Mutating a nanobody against a flat β-sheet site on a DUF2807 protein

A sheet surfaced with glycine, alanine, serine and threonine gives a binder little to grip. Nonpolar side chains have to lie close against it, while polar ones must find partners among its hydroxyls, its backbone and the charged residues around the rim. This was the problem posed by the target, a DUF2807 domain-containing protein from Flavobacteriales. All structures and effects were computed by comparing predicted complexes, and none was measured.

Target: MKTFCIITIFSLSLFSCAQETVRGNGNRITENRTINSNFNEVESAGAFDVIINEGPQNGKIKLEGDSNVLDKIEIELEGNTLVLRQKQGYNFFTNPGKVTITFQAKNLRSIGLSGSGTIIAHGTQTVEDFTVALSGSGDIDAKVSARNITSALSGSGNINLEGNSTTFKAGISGSGDIGGYDLKTKNADIGISGSGNVKITANGDLTGAIGGSGDIYYKGNPSKVNVTSGGSGDIIDAN

Starting nanobody: EVQLVESGGGVVQPGGSLRLSCVASRITISNNIMAWYRQTPGNQRDWLATILGDNIKFYADSVKGRFTVSRDNAKNTVYLQMNSLRPEDTALYYCRDYNHPYWGQGTLVTVSS

A model of the two together, with the target as the first chain:
């Protein structure tokens, strides 16, 4: 019953990993799951389309997809974090069909995505400190009103943000993009390693560093612009 | 099973220093987006620091200037150097891997005379 690594064959390959592969069965269903505590952080690891509607939490999580694929999805609480992921012991979902996970929450203080899925959080997350992280090629959409926003992107996906902050920190390692001109902040601190771009509206201090060919695009009327570039990337006044 | 193992916590007097380590088993965390959090009883985990790549580091205002995050990819390890510790830094400290949704067990730091 335990899955072993598949040995990739050339004469010197010494091991492989084999796990049970899950292929969607075409029997699309809607399933509700119940959780027993509230959360204010969400983490998704997989190719799931996650829709967070603005509203009070009611302990219900709706899943839509092929029945055998849904059976391999875990929804768990780890402290105050709702975690959406594939069950261990199974291969990645090759051709699993679309999986949609829908629930209500408001005022989330953290949103994380690993992989190629999406998270769309409706409503404005109004909190003191907000963190958002994306590892992979997926997409996160959120509206945020916070004192501090910290945004980190590793890979080629997109973090699309609207709203306002006093301080905005954004880091990119790779080719993806963070921001949008509808995110208005006083101060911004931006780091780019690679070819990705940051877009922001800033009206106080704009500081940062670029170690590659990515660009920082800004609107607004910042009182200081202090960005260093060690590569071919630029700081562009997009007004 | 996949685990993040934090270590290096302990009891220290105000003004002291500690260095926390975070090592993963069964996954590679080299080059991942890594972060440190802390949690006091009855409260939620608070973000402290994020490291992205080699040189992109962000800190919460409460620890900026006192804490430094770093990584050693050859050792599959992320560190939190904590200086000028205060009683309000007493907490359970967690390492987080943003590339995978894993939390460690935490390491306890107690700052008291």

Numbering ran sequentially along each chain rather than by an antibody scheme, and all mutations were in the nanobody. Its CDR1 and CDR2 covered the target strands around A152 and G171, CDR3 reached target E43, S114 and S135, and the framework met target R109. Each variant was compared with the reference, the best design up to that point.

With I33N+F58Y, the predicted interaction suffered badly, and the nanobody could not be placed reliably. In the reference, I33 lay against target A152, L153 and S154, and F58 covered target T150 and K169 through G171. Both mutations brought polar groups to close-fitting contacts, which may have been costly to bury.

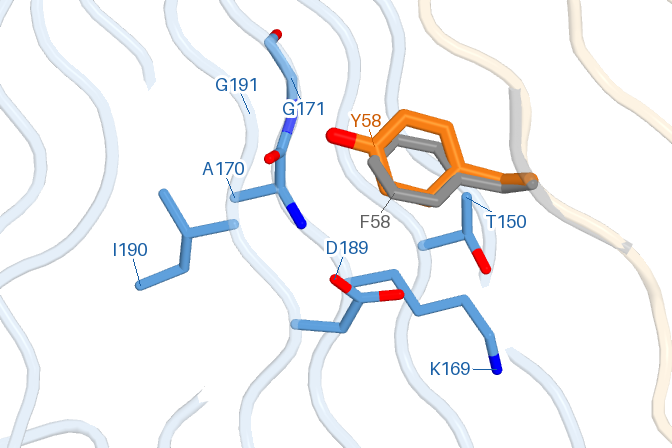
F58Y, overlaid on the reference pose near target T150, K169 and G171, with the old side chain gray, the new one orange and target residues blue. Throughout, dashed lines are the polar contacts of just the one model drawn; the text counts only contacts that most of the models share.

L52Y+R96K was likely a major setback, leaving the binding mode uncertain. L52 had rested on target S154 and G171 through S173, where a tyrosine may have been too bulky. R96 had formed a salt bridge with target E43, and lysine kept the charge but offered less reach and fewer hydrogen-bond donors.

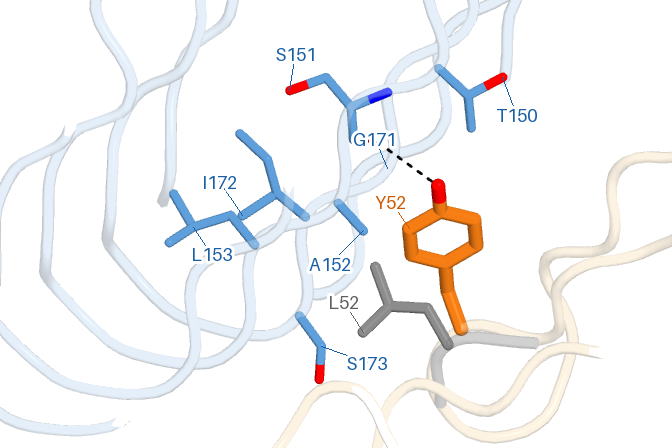
L52Y beside target A152, L153 and G171 to S173.

With I33T+L52V+Y59F+N99D applied, predicted binding was greatly reduced and no dependable pose emerged. The mutations shrank two aliphatic contacts, altered a residue that only grazed target K169, and put a charge where N99 had hydrogen-bonded to target S114 and S135. Their effects could not be separated.

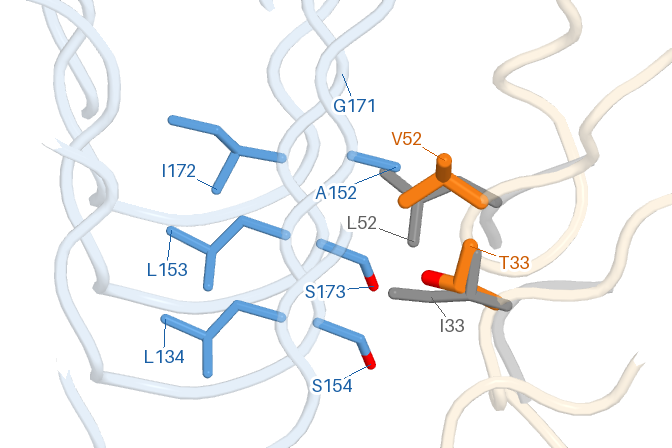
L52V and I33T near target A152 to S154 and G171.

The modelled interaction was essentially unaffected by P101H. Proline had touched target E43, A45 and V83. Histidine added hydrogen bonds to target E43 and S114, and its backbone bonded to target R85, while R96 gained a salt bridge to target E41 but lost packing against E43. The cost of shedding water from these polar groups may have offset the new bonds.

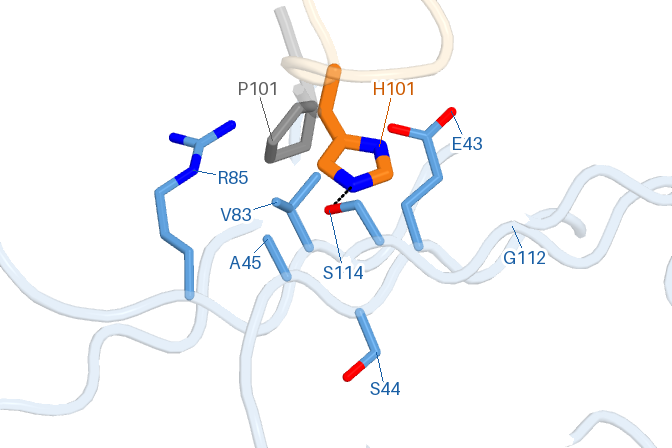
P101H among target E43, A45, R85 and S114.

T50P+L52G+R96K+Y98K was likely a severe setback, with no well-defined complex. Glycine removed the side chain that covered target G171, and lysine replaced the ring resting on target A133. The arginine facing target E43 was also exchanged, and proline may have distorted the nanobody strand near target A152.

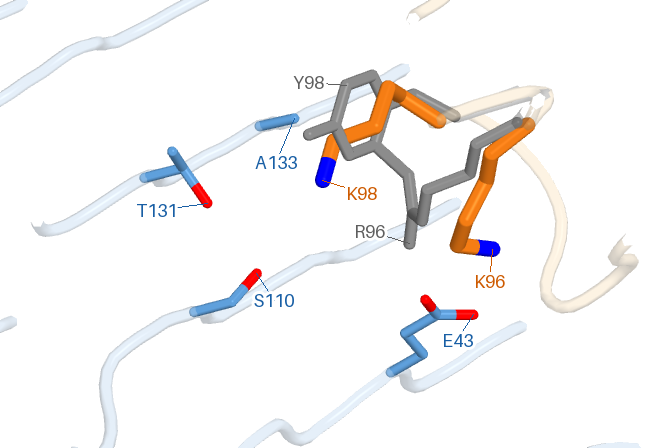
Y98K and R96K, overlaid on the reference pose near target E43, T131 and A133.

With N99S applied, predicted binding was enhanced, and this variant became the reference. Serine kept the hydrogen bond to target S135, although the packing against it and the backbone bond to target S114 were lost. L52 also picked up target L153. A smaller side chain may have let the loop settle more comfortably on the serine-rich surface.

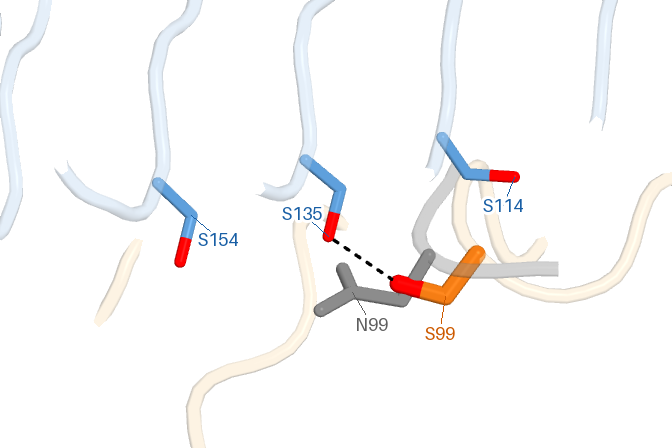
N99S beside target S114, S135 and S154.

The predicted interaction suffered heavily with I33Q+L52F+F58L+S99D, and the pose became unreliable. The residues covering target A152 through S154 and K169 through S173 changed in shape or polarity together, and an acid replaced the hydroxyl bonded to target S135. No single cause could be assigned.

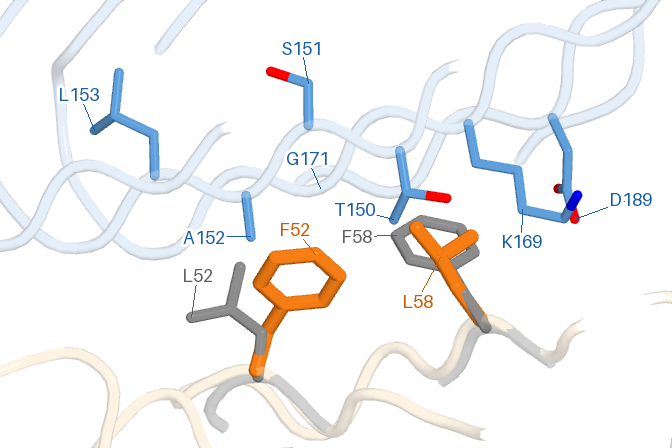
F58L and L52F, overlaid on the reference pose near target T150, A152, K169 and G171.

Y98F was likely a setback. Either ring sat against target A133, but elsewhere Q44 lost its hydrogen bond to target R109 and F58 lost contact with target D189, while the nanobody newly touched target Q88. This suggested a small shift of the whole nanobody, since the local contacts did not explain the loss.

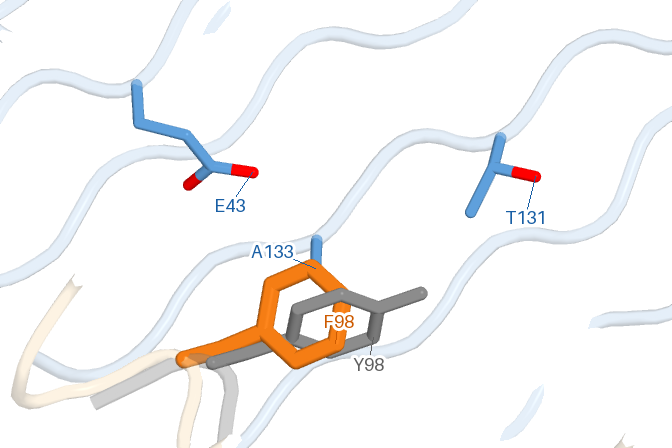
Y98F near target E43, T131 and A133.

With L52I+P101H applied, binding was expected to be stronger, and both mutations were carried forward. Isoleucine made a more compact contact than leucine, on target A152 and G171, and I56 also reached G171. Histidine hydrogen-bonded to target E43, S44 and S114, with a backbone bond to target R85, although D46 lost its salt bridge to target R109. P101H alone had been neutral earlier, so the gain may have come from L52I or from the combination on the S99 background.

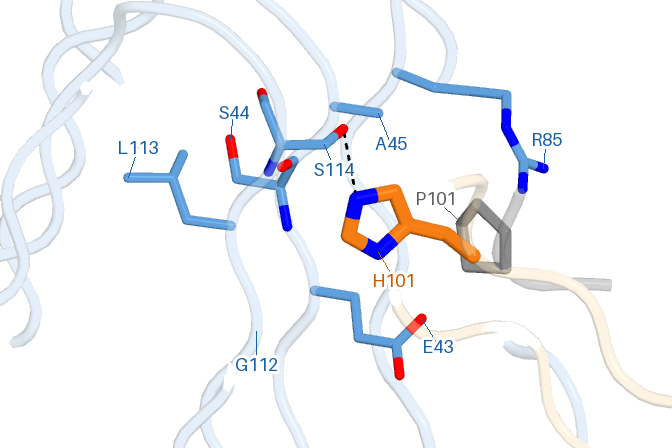
P101H among target E43, S44, R85, L113 and S114.

The modelled interaction suffered greatly with I33V+I52L+F58D+H101N, which gave no trustworthy placement. Aspartate replaced the ring over target A170 and G171 and brought a like charge near target D189, a plausible liability. The variant also shortened I33, restored L52 and removed the imidazole bonded to target E43 and S114.

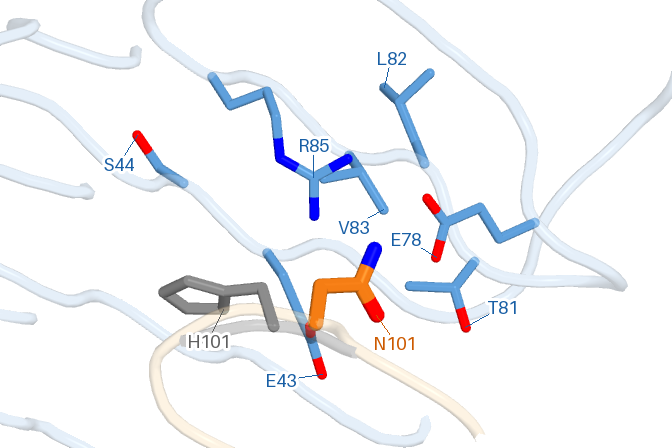
H101N, overlaid on the reference pose near target E43, S44, V83 and R85.

I33L+Y59R was likely a setback. Leucine kept target A152 through S154 but lost target A133, and arginine bonded to target K169 only through its backbone. The framework gained contacts, while I56 let go of target G171 and R96 lost its salt bridge to target E41. Isoleucine's branching may have fitted better, or the added charge may have been unwelcome near K169.

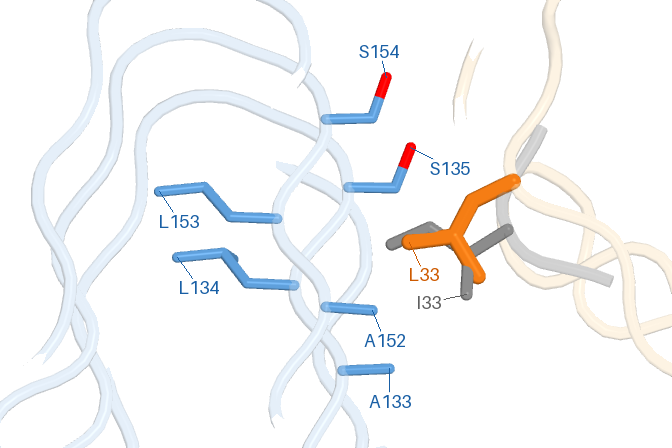
I33L beside target A133 and A152 to S154.

With I33T+I52P+F58I+S99M applied, predicted binding fell sharply and the pose was unresolved. Three nonpolar contacts over target A152 and G171 were reshaped at once, and methionine could not replace the serine hydroxyl that bonded to target S135.

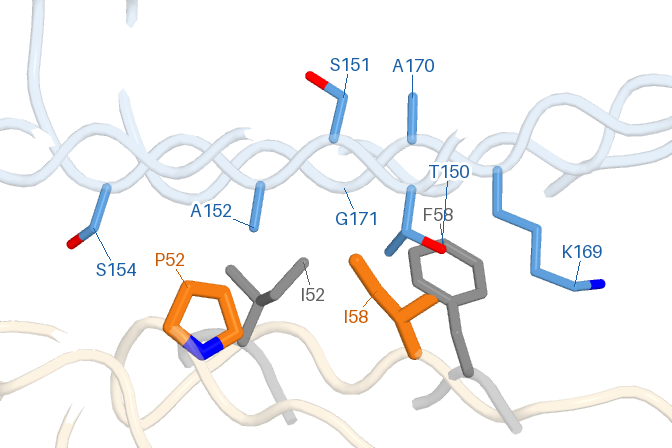
F58I and I52P near target T150, A152, K169 and G171.

The predicted interaction suffered severely with I33N+Y59Q+Y98T+H100Q, and no convincing complex formed. Y59 and H100 had only brushed the target. I33 and Y98, however, had both covered target A133, so making them small and polar was the likelier cause.

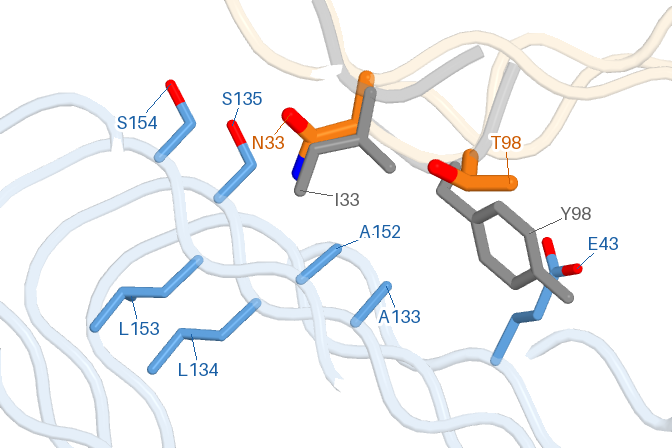
I33N and Y98T near target E43, A133 and A152 to S154.

D54E+N55D+Y59I+Y98F was likely an improvement and became the reference. Positions 54 and 55 made no lasting target contact before or after, and position 59 still only skimmed target K169. F98 stayed on target T131 and A133 but gave up tyrosine's hydrogen bond to target S110, and D61 lost a salt bridge to target R147. The contacts did not explain the gain, and Y98F, unfavorable alone earlier, could not be credited with it.

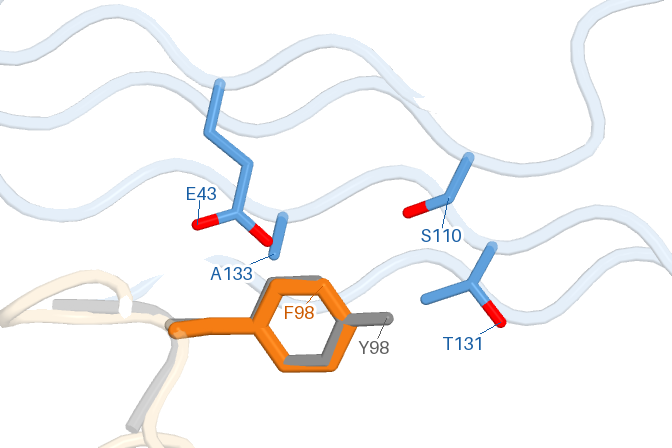
Y98F near target S110, T131 and A133.

With F58V+F98Y applied, predicted binding was much reduced. Valine reached only target K169, leaving A170, G171 and D189, and the nanobody's K64 came close to the like charge of K169. Y98 hydrogen-bonded to target T131. Since tyrosine had served there in earlier references, losing the ring at 58 was the more probable cause.

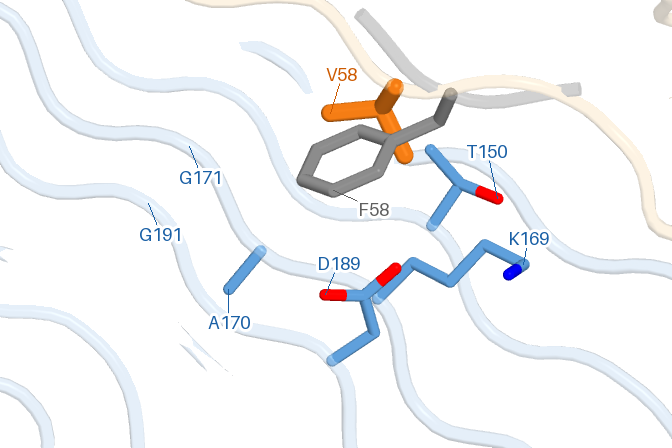
F58V beside target K169, A170, G171 and D189.

The modelled interaction was about unchanged by I52V+S99E, so the reference was kept. Valine held the same contacts as isoleucine on target A152 and G171, though I56 lost G171. Glutamate traded the hydrogen bond to target S135 for packing against it and a backbone bond to target S114. Both positions appeared to allow some latitude.

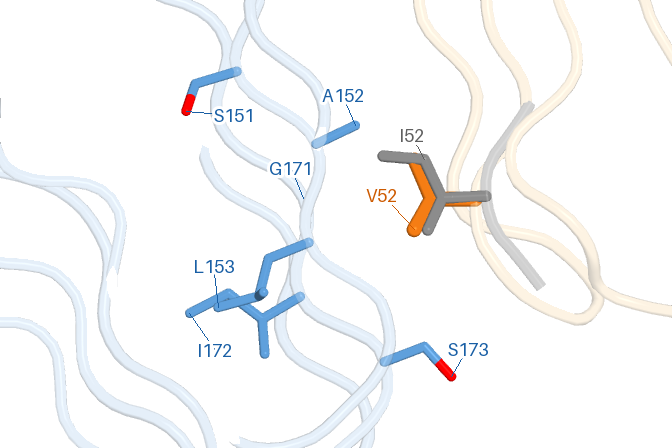
I52V beside target A152, L153 and G171.

The best design carried L52I+D54E+N55D+Y59I+Y98F+N99S+P101H. It was predicted to bind far better than the start, with a confidently modelled interface.

Final nanobody: EVQLVESGGGVVQPGGSLRLSCVASRITISNNIMAWYRQTPGNQRDWLATIIGEDIKFIADSVKGRFTVSRDNAKNTVYLQMNSLRPEDTALYYCRDFSHHYWGQGTLVTVSS

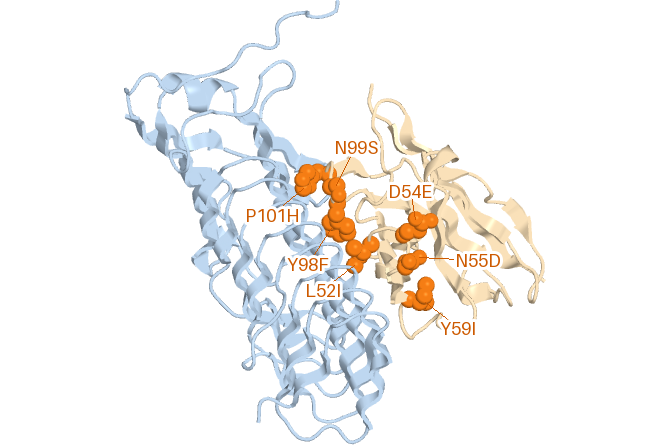
The final complex, with the target pale blue, the nanobody pale orange and the side chains that differ from the start as orange spheres.

The predictions favored nonpolar cover over the target's small residues: I33 on A133 and A152 through S154, a compact branched side chain at 52 on A152 and G171, I56 toward G191 and I192, and F58 across K169 through G171. Every variant that changed 33 or 58 fared worse, though neither was changed alone. Position 98 suited an aromatic ring over target T131 and A133, with the value of its hydroxyl apparently depending on context.

Around that core, the favored design placed polar partners: R96 at target E41 and E43, S99 at target S135, H101 at target E43 and S114, and the unmutated framework residues Q44 and R45 at target R109. The predictions argued against polar replacements in the core, against a ring, glycine or proline at 52, and against giving up the ring at 58, although that evidence came from combined mutations. Extra hydrogen bonds did not by themselves ensure stronger predicted binding.